User: Which surface of the target, a PqqD family protein from Bacteroidota, does this nanobody cover?

Target: MRLKRKLAISENGFIFDPTTGESFSTNNEGIEIIQLLNQQKSDEEIKKYFIENYDIDETGFERSYLDFVTTLRYFNLIEDEQN

Starting nanobody: QVKLEESGGGSVQTGGSLRLTCAASGRTSSVKVVGWFRQAPGKEREFVSGIVLSNDLKGYADSVKGRFTISRDNAKNTVDLQMNSLKPEDTAIYYCAAMTRYSSFSAAERYDYWGQGTQVTVSS

Modelled complex:
């Protein structure tokens, strides 16, 4: 799973879709997820990053991450990787 | 049922600022997205901004990006639209709306509940 290649992503995690003219932003956790997705990190790499750098439990992060990427998908900001 | 009420509208000069508030009451736990739309006389209602309440994902129409900021206050069950650098083209009735199932921010037909609207007038 990755951000759509057409999106413009700032260092602060601001997303611009040039095909629709729409802009997107989020909170600090979402910004880090967006930045890691923009670096093409896998779901497992992103989970590992958060568990290693924050005092959070694995199950709690997995639920929050799933919710966030689900909303990105509904808002047409991500595409599934083809393997 | 969800009730939405807008406040904070008014008249300002070009370059001014206003802050709109959308207050939600009733069965607000079912609300997933809050959006702001606007309608100028003789024009179609258009999307302005939206926010996903669970994770703070926000969207903005191109015409308002960099000038408007959407935010929420869970404790007050409110969603605010801070409007800076206002232009005469921003003159419209502003509506807040709520969606109980995810869809795109701009899909007005997918919003289940609507407020009555608040007038914003920007004079030159």
């Amino acid at each position: 799973m990755r951000l759509k290649r057409k999106l413009a992503i700032s260092e602060n995690g601001f997303i611009f879709d040039p095909t629709t003219g729409e802009s997107f932003s989020t909170n600090n956790e979402g910004i880090e997820i967006i930045q890691l997705l923009n670096q093409q990190k896998s779901d497992e790499e992103i989970k590992k990053y958060f568990i290693e750098n924050y005092d959070i439990d694995e199950t709690g992060f997995e639920r929050s991450y799933l919710d966030f990427v689900t909303t990105l998908r509904y808002f047409n900001l991500i595409e599934d990787e083809q393997n | 049922q969800v009730k939405l009420e807008e406040s904070g509208g008014g008249s300002v000069q070009t370059g001014g600022s206003l802050r709109l508030t959308c207050a939600a009451s009733g069965r607000t736990s079912s609300v997933k997205v809050v959006g702001w739309f606007r309608q100028a006389p003789g024009k179609e209602r258009e999307f302005v901004s939206g926010i996903v309440l669970s994770n703070d994902l926000k969207g903005y129409a191109d015409s308002v990006k960099g000038r408007f900021t959407i935010s929420r206050d869970n404790a007050k069950n409110t969603v605010d639209l801070q409007m800076n650098s206002l232009k005469p083209e921003d003159t419209a009735i502003y509506y807040c709306a709520a969606m109980t199932r995810y869809s795109s921010f701009s899909a007005a037909e997918r919003y289940d509940y609507w407020g009555q609207g608040t007038q914003v007038t920007v004079s030159s």

Model: The site spans strands, a loop and a helical face, though the starting design has no reliable pose. All structures and outcomes here are computed predictions, and real binding may differ. Numbering runs sequentially along each chain, and every change is to the binder.

User: The first trial puts lysine in place of Leu57 in CDR2 and phenylalanine in place of Tyr102 in CDR3, neither with known contacts. Is predicted binding up, down or flat?

Model: Down, the prediction says. With still no reliable pose, contacts cannot explain why. The start remains the baseline.

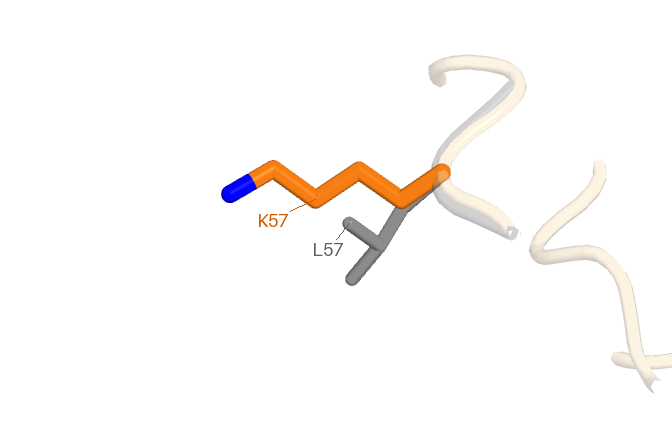
Lysine in place of Leu57, with no target residue nearby; close-ups show old side chains gray, new ones orange and target residues blue. Each close-up shows one of several predicted models, with close polar atoms joined by dashes; the text counts only contacts that most of the models share.

User: Would you keep or drop asparagine in place of Lys58 in CDR2 with alanine in place of Tyr102, again without known contacts?

Model: Keep them; predicted binding improves, making this the baseline. A pose emerges: Asn58 rests against target Ser25 and hydrogen-bonds to its backbone, while Ala102 grazes target Tyr74. Backbone pairing with that strand may anchor CDR2, though neither change is isolated.

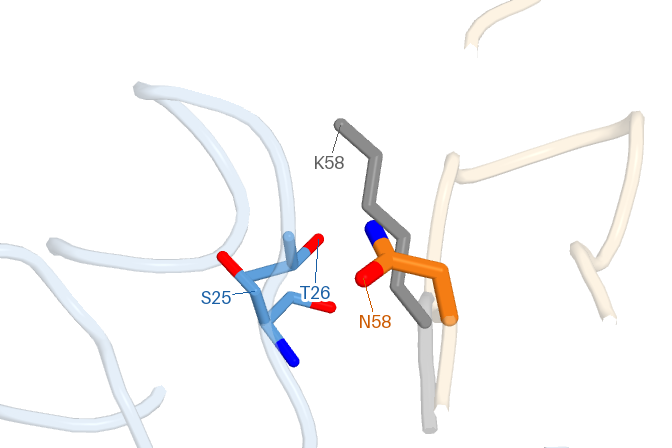
Asparagine in place of Lys58, with target Ser25 and Thr26.

User: CDR3's Ser103 and Ser104 both brush target Phe75. Do aspartate in place of Ser103 and asparagine in place of Ser104 disrupt association?

Model: No, predicted association is promoted, and both carry forward. Asp103 lies against target Tyr74 and Asn104 against Phe75, perhaps because they reach farther. The pose shifts: binder Lys32 forms a salt bridge with target Asp67, which loses its hydrogen bonds to binder Ser54 and Asn55.

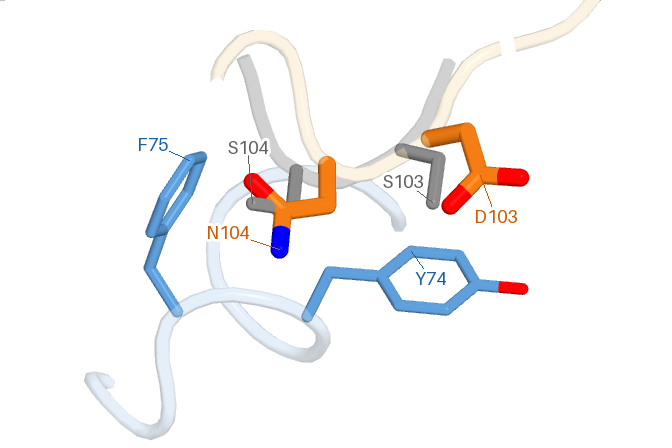
Aspartate and asparagine in place of Ser103 and Ser104, with target Tyr74 and Phe75.

User: CDR2's Val52 contacts target Thr71, and CDR3's Phe105 contacts target Phe24 and Phe75. Are threonine in place of Val52 and arginine in place of Phe105 harmful or helpful?

Model: Very harmful in the model, so the baseline stays. No reliable pose remains, plausibly because both trade nonpolar packing for polar groups.

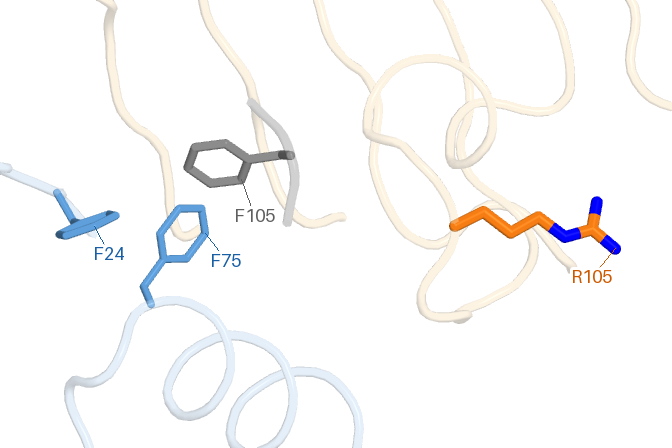
Arginine in place of Phe105, with target Phe24 and Phe75.

User: CDR2's Gly59 grazes target Ser23. Is weaker binding expected with alanine in place of Gly59?

Model: No, better binding is predicted, and this becomes the baseline. Ala59 meets target Phe24, and binder Phe105 gains contact with target Thr71. The added methyl probably fills space beside the aromatic ring.

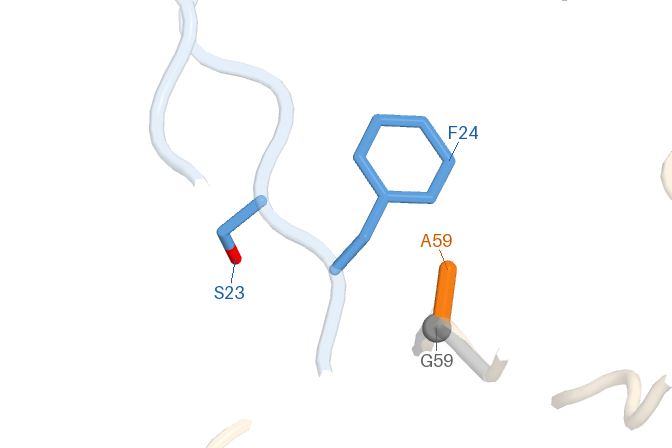
Alanine in place of Gly59, with target Ser23 and Phe24.

User: Asp103 leans on target Tyr74. With phenylalanine in place of Asp103, is modelled binding up, down or flat?

Model: Down in the prediction, so aspartate stays. The pose shifts, and Phe103 only skims target Phe75. Losing the Tyr74 contact and Lys32's salt bridge may outweigh the hydrogen bonds Ser54 and Asn55 regain.

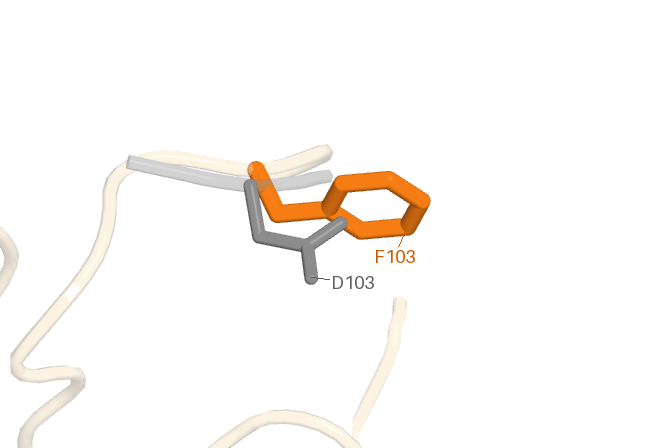
Phenylalanine in place of Asp103, with no target residue nearby.

User: CDR3's Met99 has no steady contact, while Asn104 now touches target Tyr74 and Phe75. Keep or drop arginine in place of Met99 with serine in place of Asn104?

Model: Keep them as the baseline; modelled binding improves. Arg99 makes no lasting contact, and Ser104 just brushes target Phe75. Binder Val52 meets Phe75, while Ser54 and Asn55 bond to target Asp67 as Lys32 lets go. The previous trial makes that same exchange, so it alone cannot explain the gain.

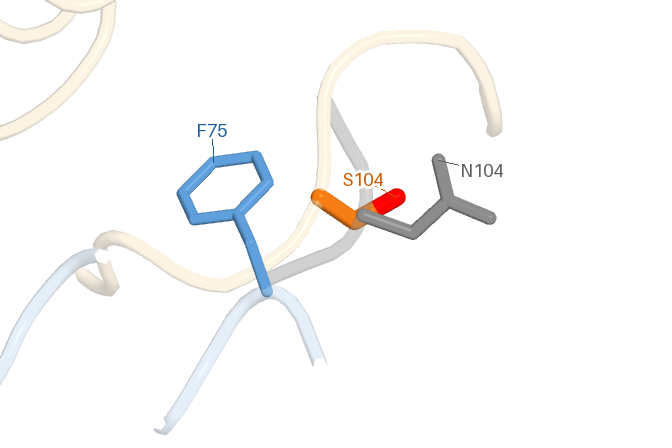
Serine in place of Asn104, with target Phe75.

User: Asp103 contacts target Tyr74, and Phe105 target Phe24 and Phe75. Do tyrosine in place of Asp103 and tyrosine in place of Phe105 disrupt association?

Model: Yes, severely in the prediction, so neither stays. The pose becomes uncertain. Extra bulk at 103 or a hydroxyl against the target's nonpolar rings could be responsible.

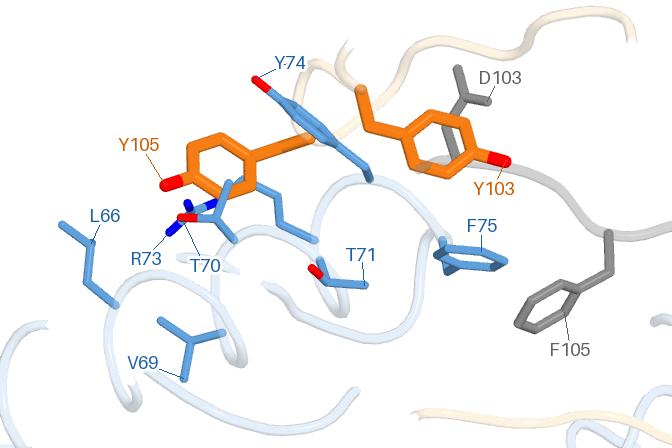
Tyrosines in place of Asp103 and Phe105, with target residues including Thr71, Tyr74 and Phe75.

User: Leu57 nestles among target Phe24, Thr71, Leu72 and Phe75, sharing both rings with Phe105. Are lysine in place of Leu57 and tryptophan in place of Phe105 harmful or helpful?

Model: Predicted to be very harmful, so the baseline holds. No dependable pose survives. Lysine would bury a charge in a greasy patch, and tryptophan may crowd it.

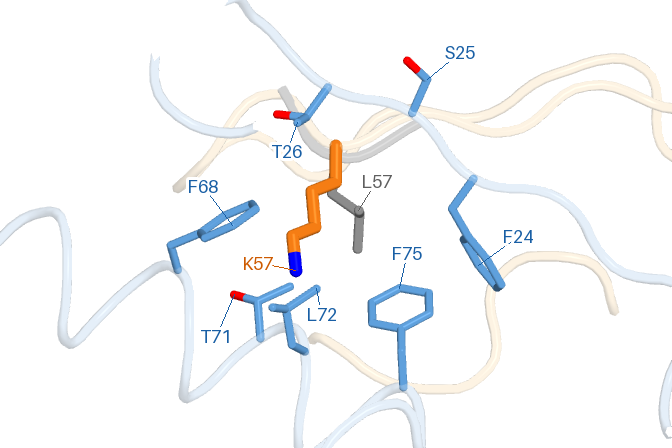
Lysine in place of Leu57, with target residues including Phe24, Leu72 and Phe75.

User: CDR3's Thr100 has no steady contact. Is weaker binding predicted with lysine in place of Thr100?

Model: No, stronger binding is expected, and lysine joins the baseline. It has no steady contact either, so contacts leave the gain unexplained.

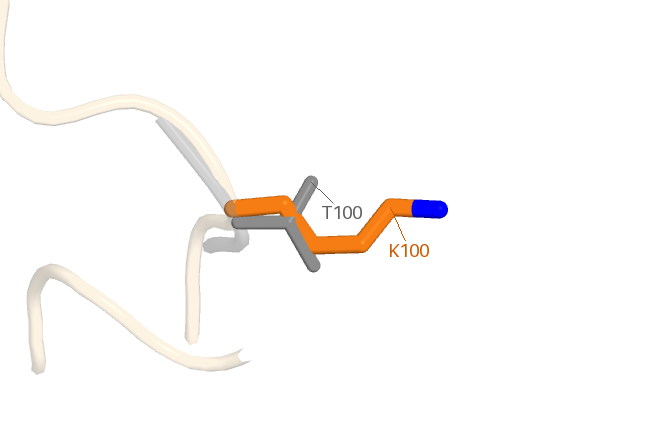
Lysine in place of Thr100, with no target residue nearby.

User: CDR2's Asp56 hydrogen-bonds to target Asn27, and Asp103 contacts target Tyr74. With glutamine in place of Asp56 and arginine in place of Asp103, is computed binding up, down or flat?

Model: Sharply down in the model, so both aspartates stay. The new residues touch the same partners, but binder positions 55 and 56 both lose hydrogen bonds to target Asn27. That loss may matter, as may the shift toward positive charge.

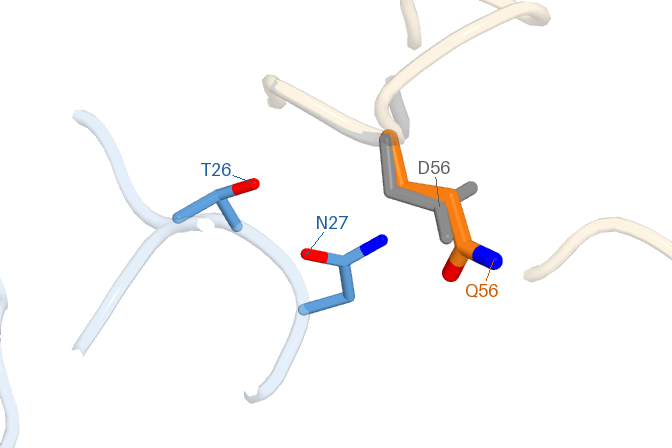
Glutamine in place of Asp56, with target Thr26 and Asn27.

User: Asp103 still meets target Tyr74, and Phe105 the target's two phenylalanines. Keep or drop serine in place of Asp103 with leucine in place of Phe105?

Model: Drop them; predicted binding suffers greatly, with no trustworthy pose. Leucine is nonpolar but may lack the shape these rings need, though the change at 103 could equally be responsible.

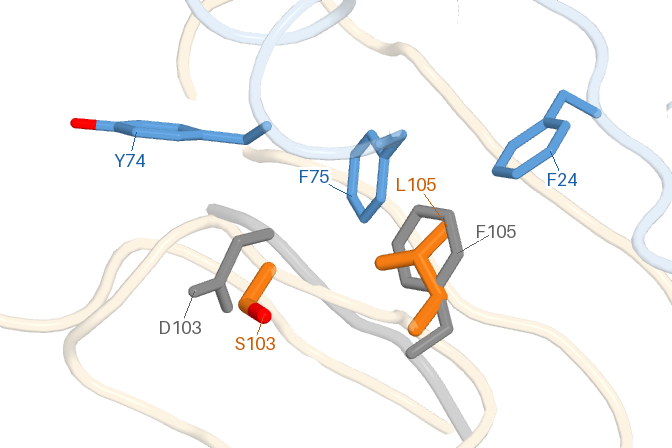
Serine and leucine in place of Asp103 and Phe105, with target Phe24, Tyr74 and Phe75.

User: Asn58 pairs backbones with target Ser25, and Ser104 grazes target Phe75. Do glutamine in place of Asn58 and aspartate in place of Ser104 disrupt association?

Model: Yes, badly in the model, so the baseline stands. The pose is no longer dependable. A longer amide might disturb the strand pairing, or a charge might sit poorly beside Phe75.

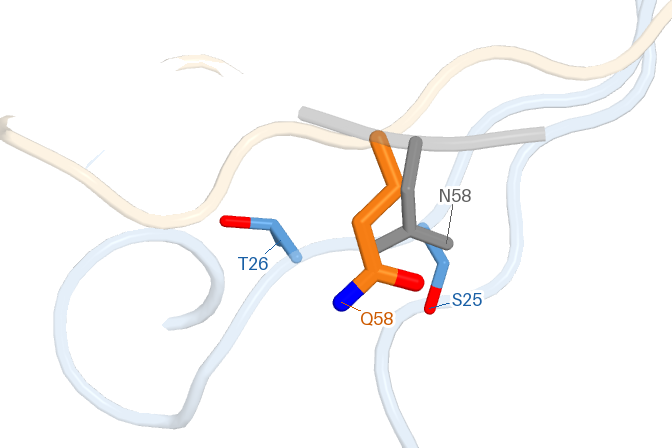
Glutamine in place of Asn58, with target Ser25 and Thr26.

User: Val52 rests on target Thr71 and Phe75, and CDR2's Ser54 hydrogen-bonds to target Asp67. Are isoleucine in place of Val52 and glycine in place of Ser54 harmful or helpful?

Model: Very harmful by prediction, leaving no reliable pose, so neither carries forward. Isoleucine may overfill the space, while glycine removes a hydroxyl and may loosen the loop.

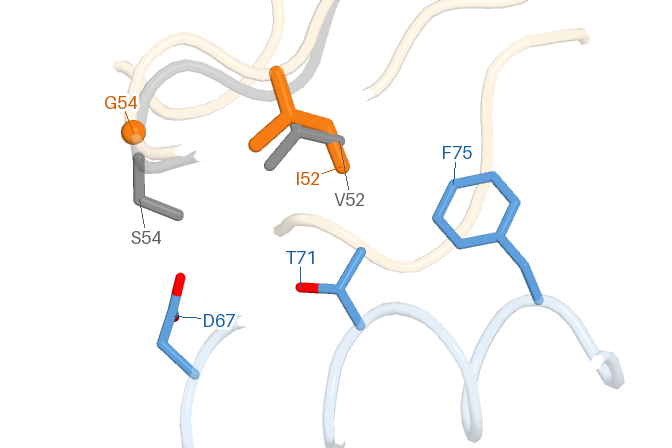
Isoleucine and glycine in place of Val52 and Ser54, with target Asp67, Thr71 and Phe75.

User: CDR2's Asn55 hydrogen-bonds to target Thr26, Asn27, Asp67 and Thr71 and touches Phe68. Leu57 contacts target Phe24, Leu72 and Phe75. Is weaker binding expected with arginine in place of Asn55 and valine in place of Leu57?

Model: Yes, far weaker binding is predicted, so the baseline remains. No pose is convincing. Arginine is probably too long for that network, and valine may leave the nonpolar patch underfilled.

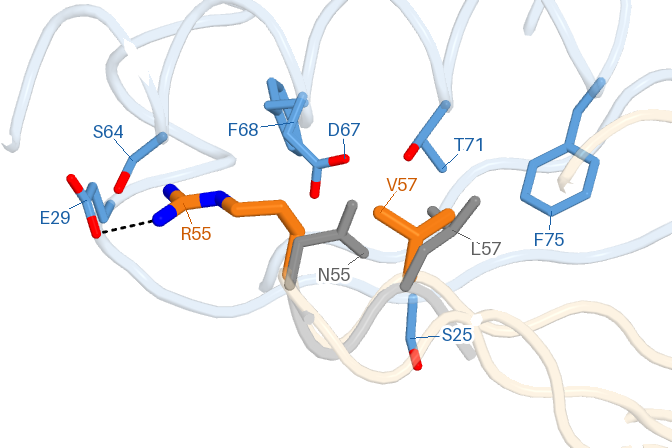
Arginine and valine in place of Asn55 and Leu57, with target residues including Asp67, Phe68, Thr71 and Phe75.

User: Ser54 bonds to target Asp67, and Ser104 skims target Phe75. With asparagine in place of Ser54 and arginine in place of Ser104, is predicted binding up, down or flat?

Model: Far down in the prediction, so both serines stay. Asn54 merely brushes target Asp67, Arg104 grazes target Thr20 and Phe75, and binder Asp103 leaves target Tyr74. The lost hydrogen bond and packing probably contribute.

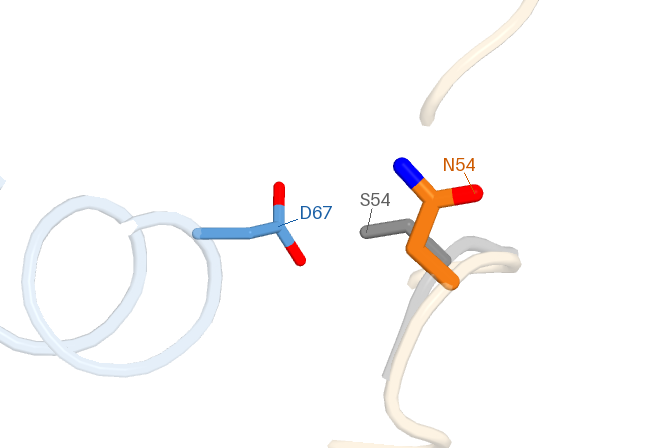
Asparagine in place of Ser54, with target Asp67.

User: Which design is best overall, and what does this target want?

Model: The baseline carrying Asn58, Ala59, Arg99, Lys100, Ala102 and Asp103 has a confident interface and far better predicted binding than the start.

Final nanobody: QVKLEESGGGSVQTGGSLRLTCAASGRTSSVKVVGWFRQAPGKEREFVSGIVLSNDLNAYADSVKGRFTISRDNAKNTVDLQMNSLKPEDTAIYYCAARKRADSFSAAERYDYWGQGTQVTVSS

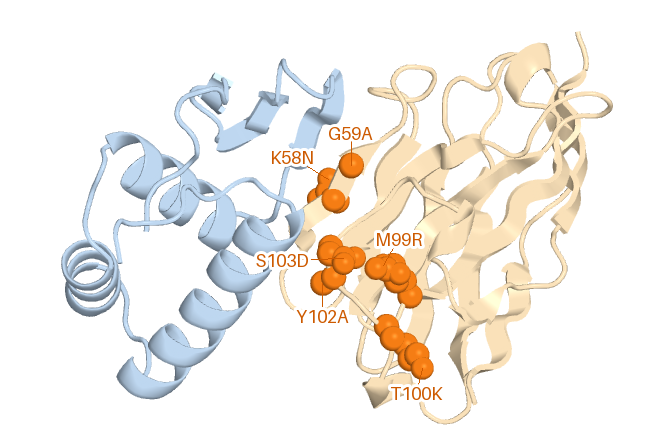
The final complex, target pale blue and binder pale orange, with side chains that differ from the start as orange spheres.

The predictions favor well-fitted nonpolar side chains, binder Val52, Leu57 and Phe105, over the patch formed by target Phe24, Thr71, Leu72 and Phe75. Around it they favor compact polar binder residues: Ser54 and Asn55 bonding to target Asp67, Asp56 to Asn27, Asn58 pairing with Ser25, and Asp103 resting on Tyr74. Binder framework Lys65 adds a hydrogen bond to target Ser23. Alanine at 59 and lysine at 100 each help individually in the model.

The predictions disfavor phenylalanine at 103, charges against the nonpolar patch, resizing the residues that cover it, and lengthening the hydrogen-bonding side chains. Most of that evidence comes from paired changes, so individual blame remains uncertain.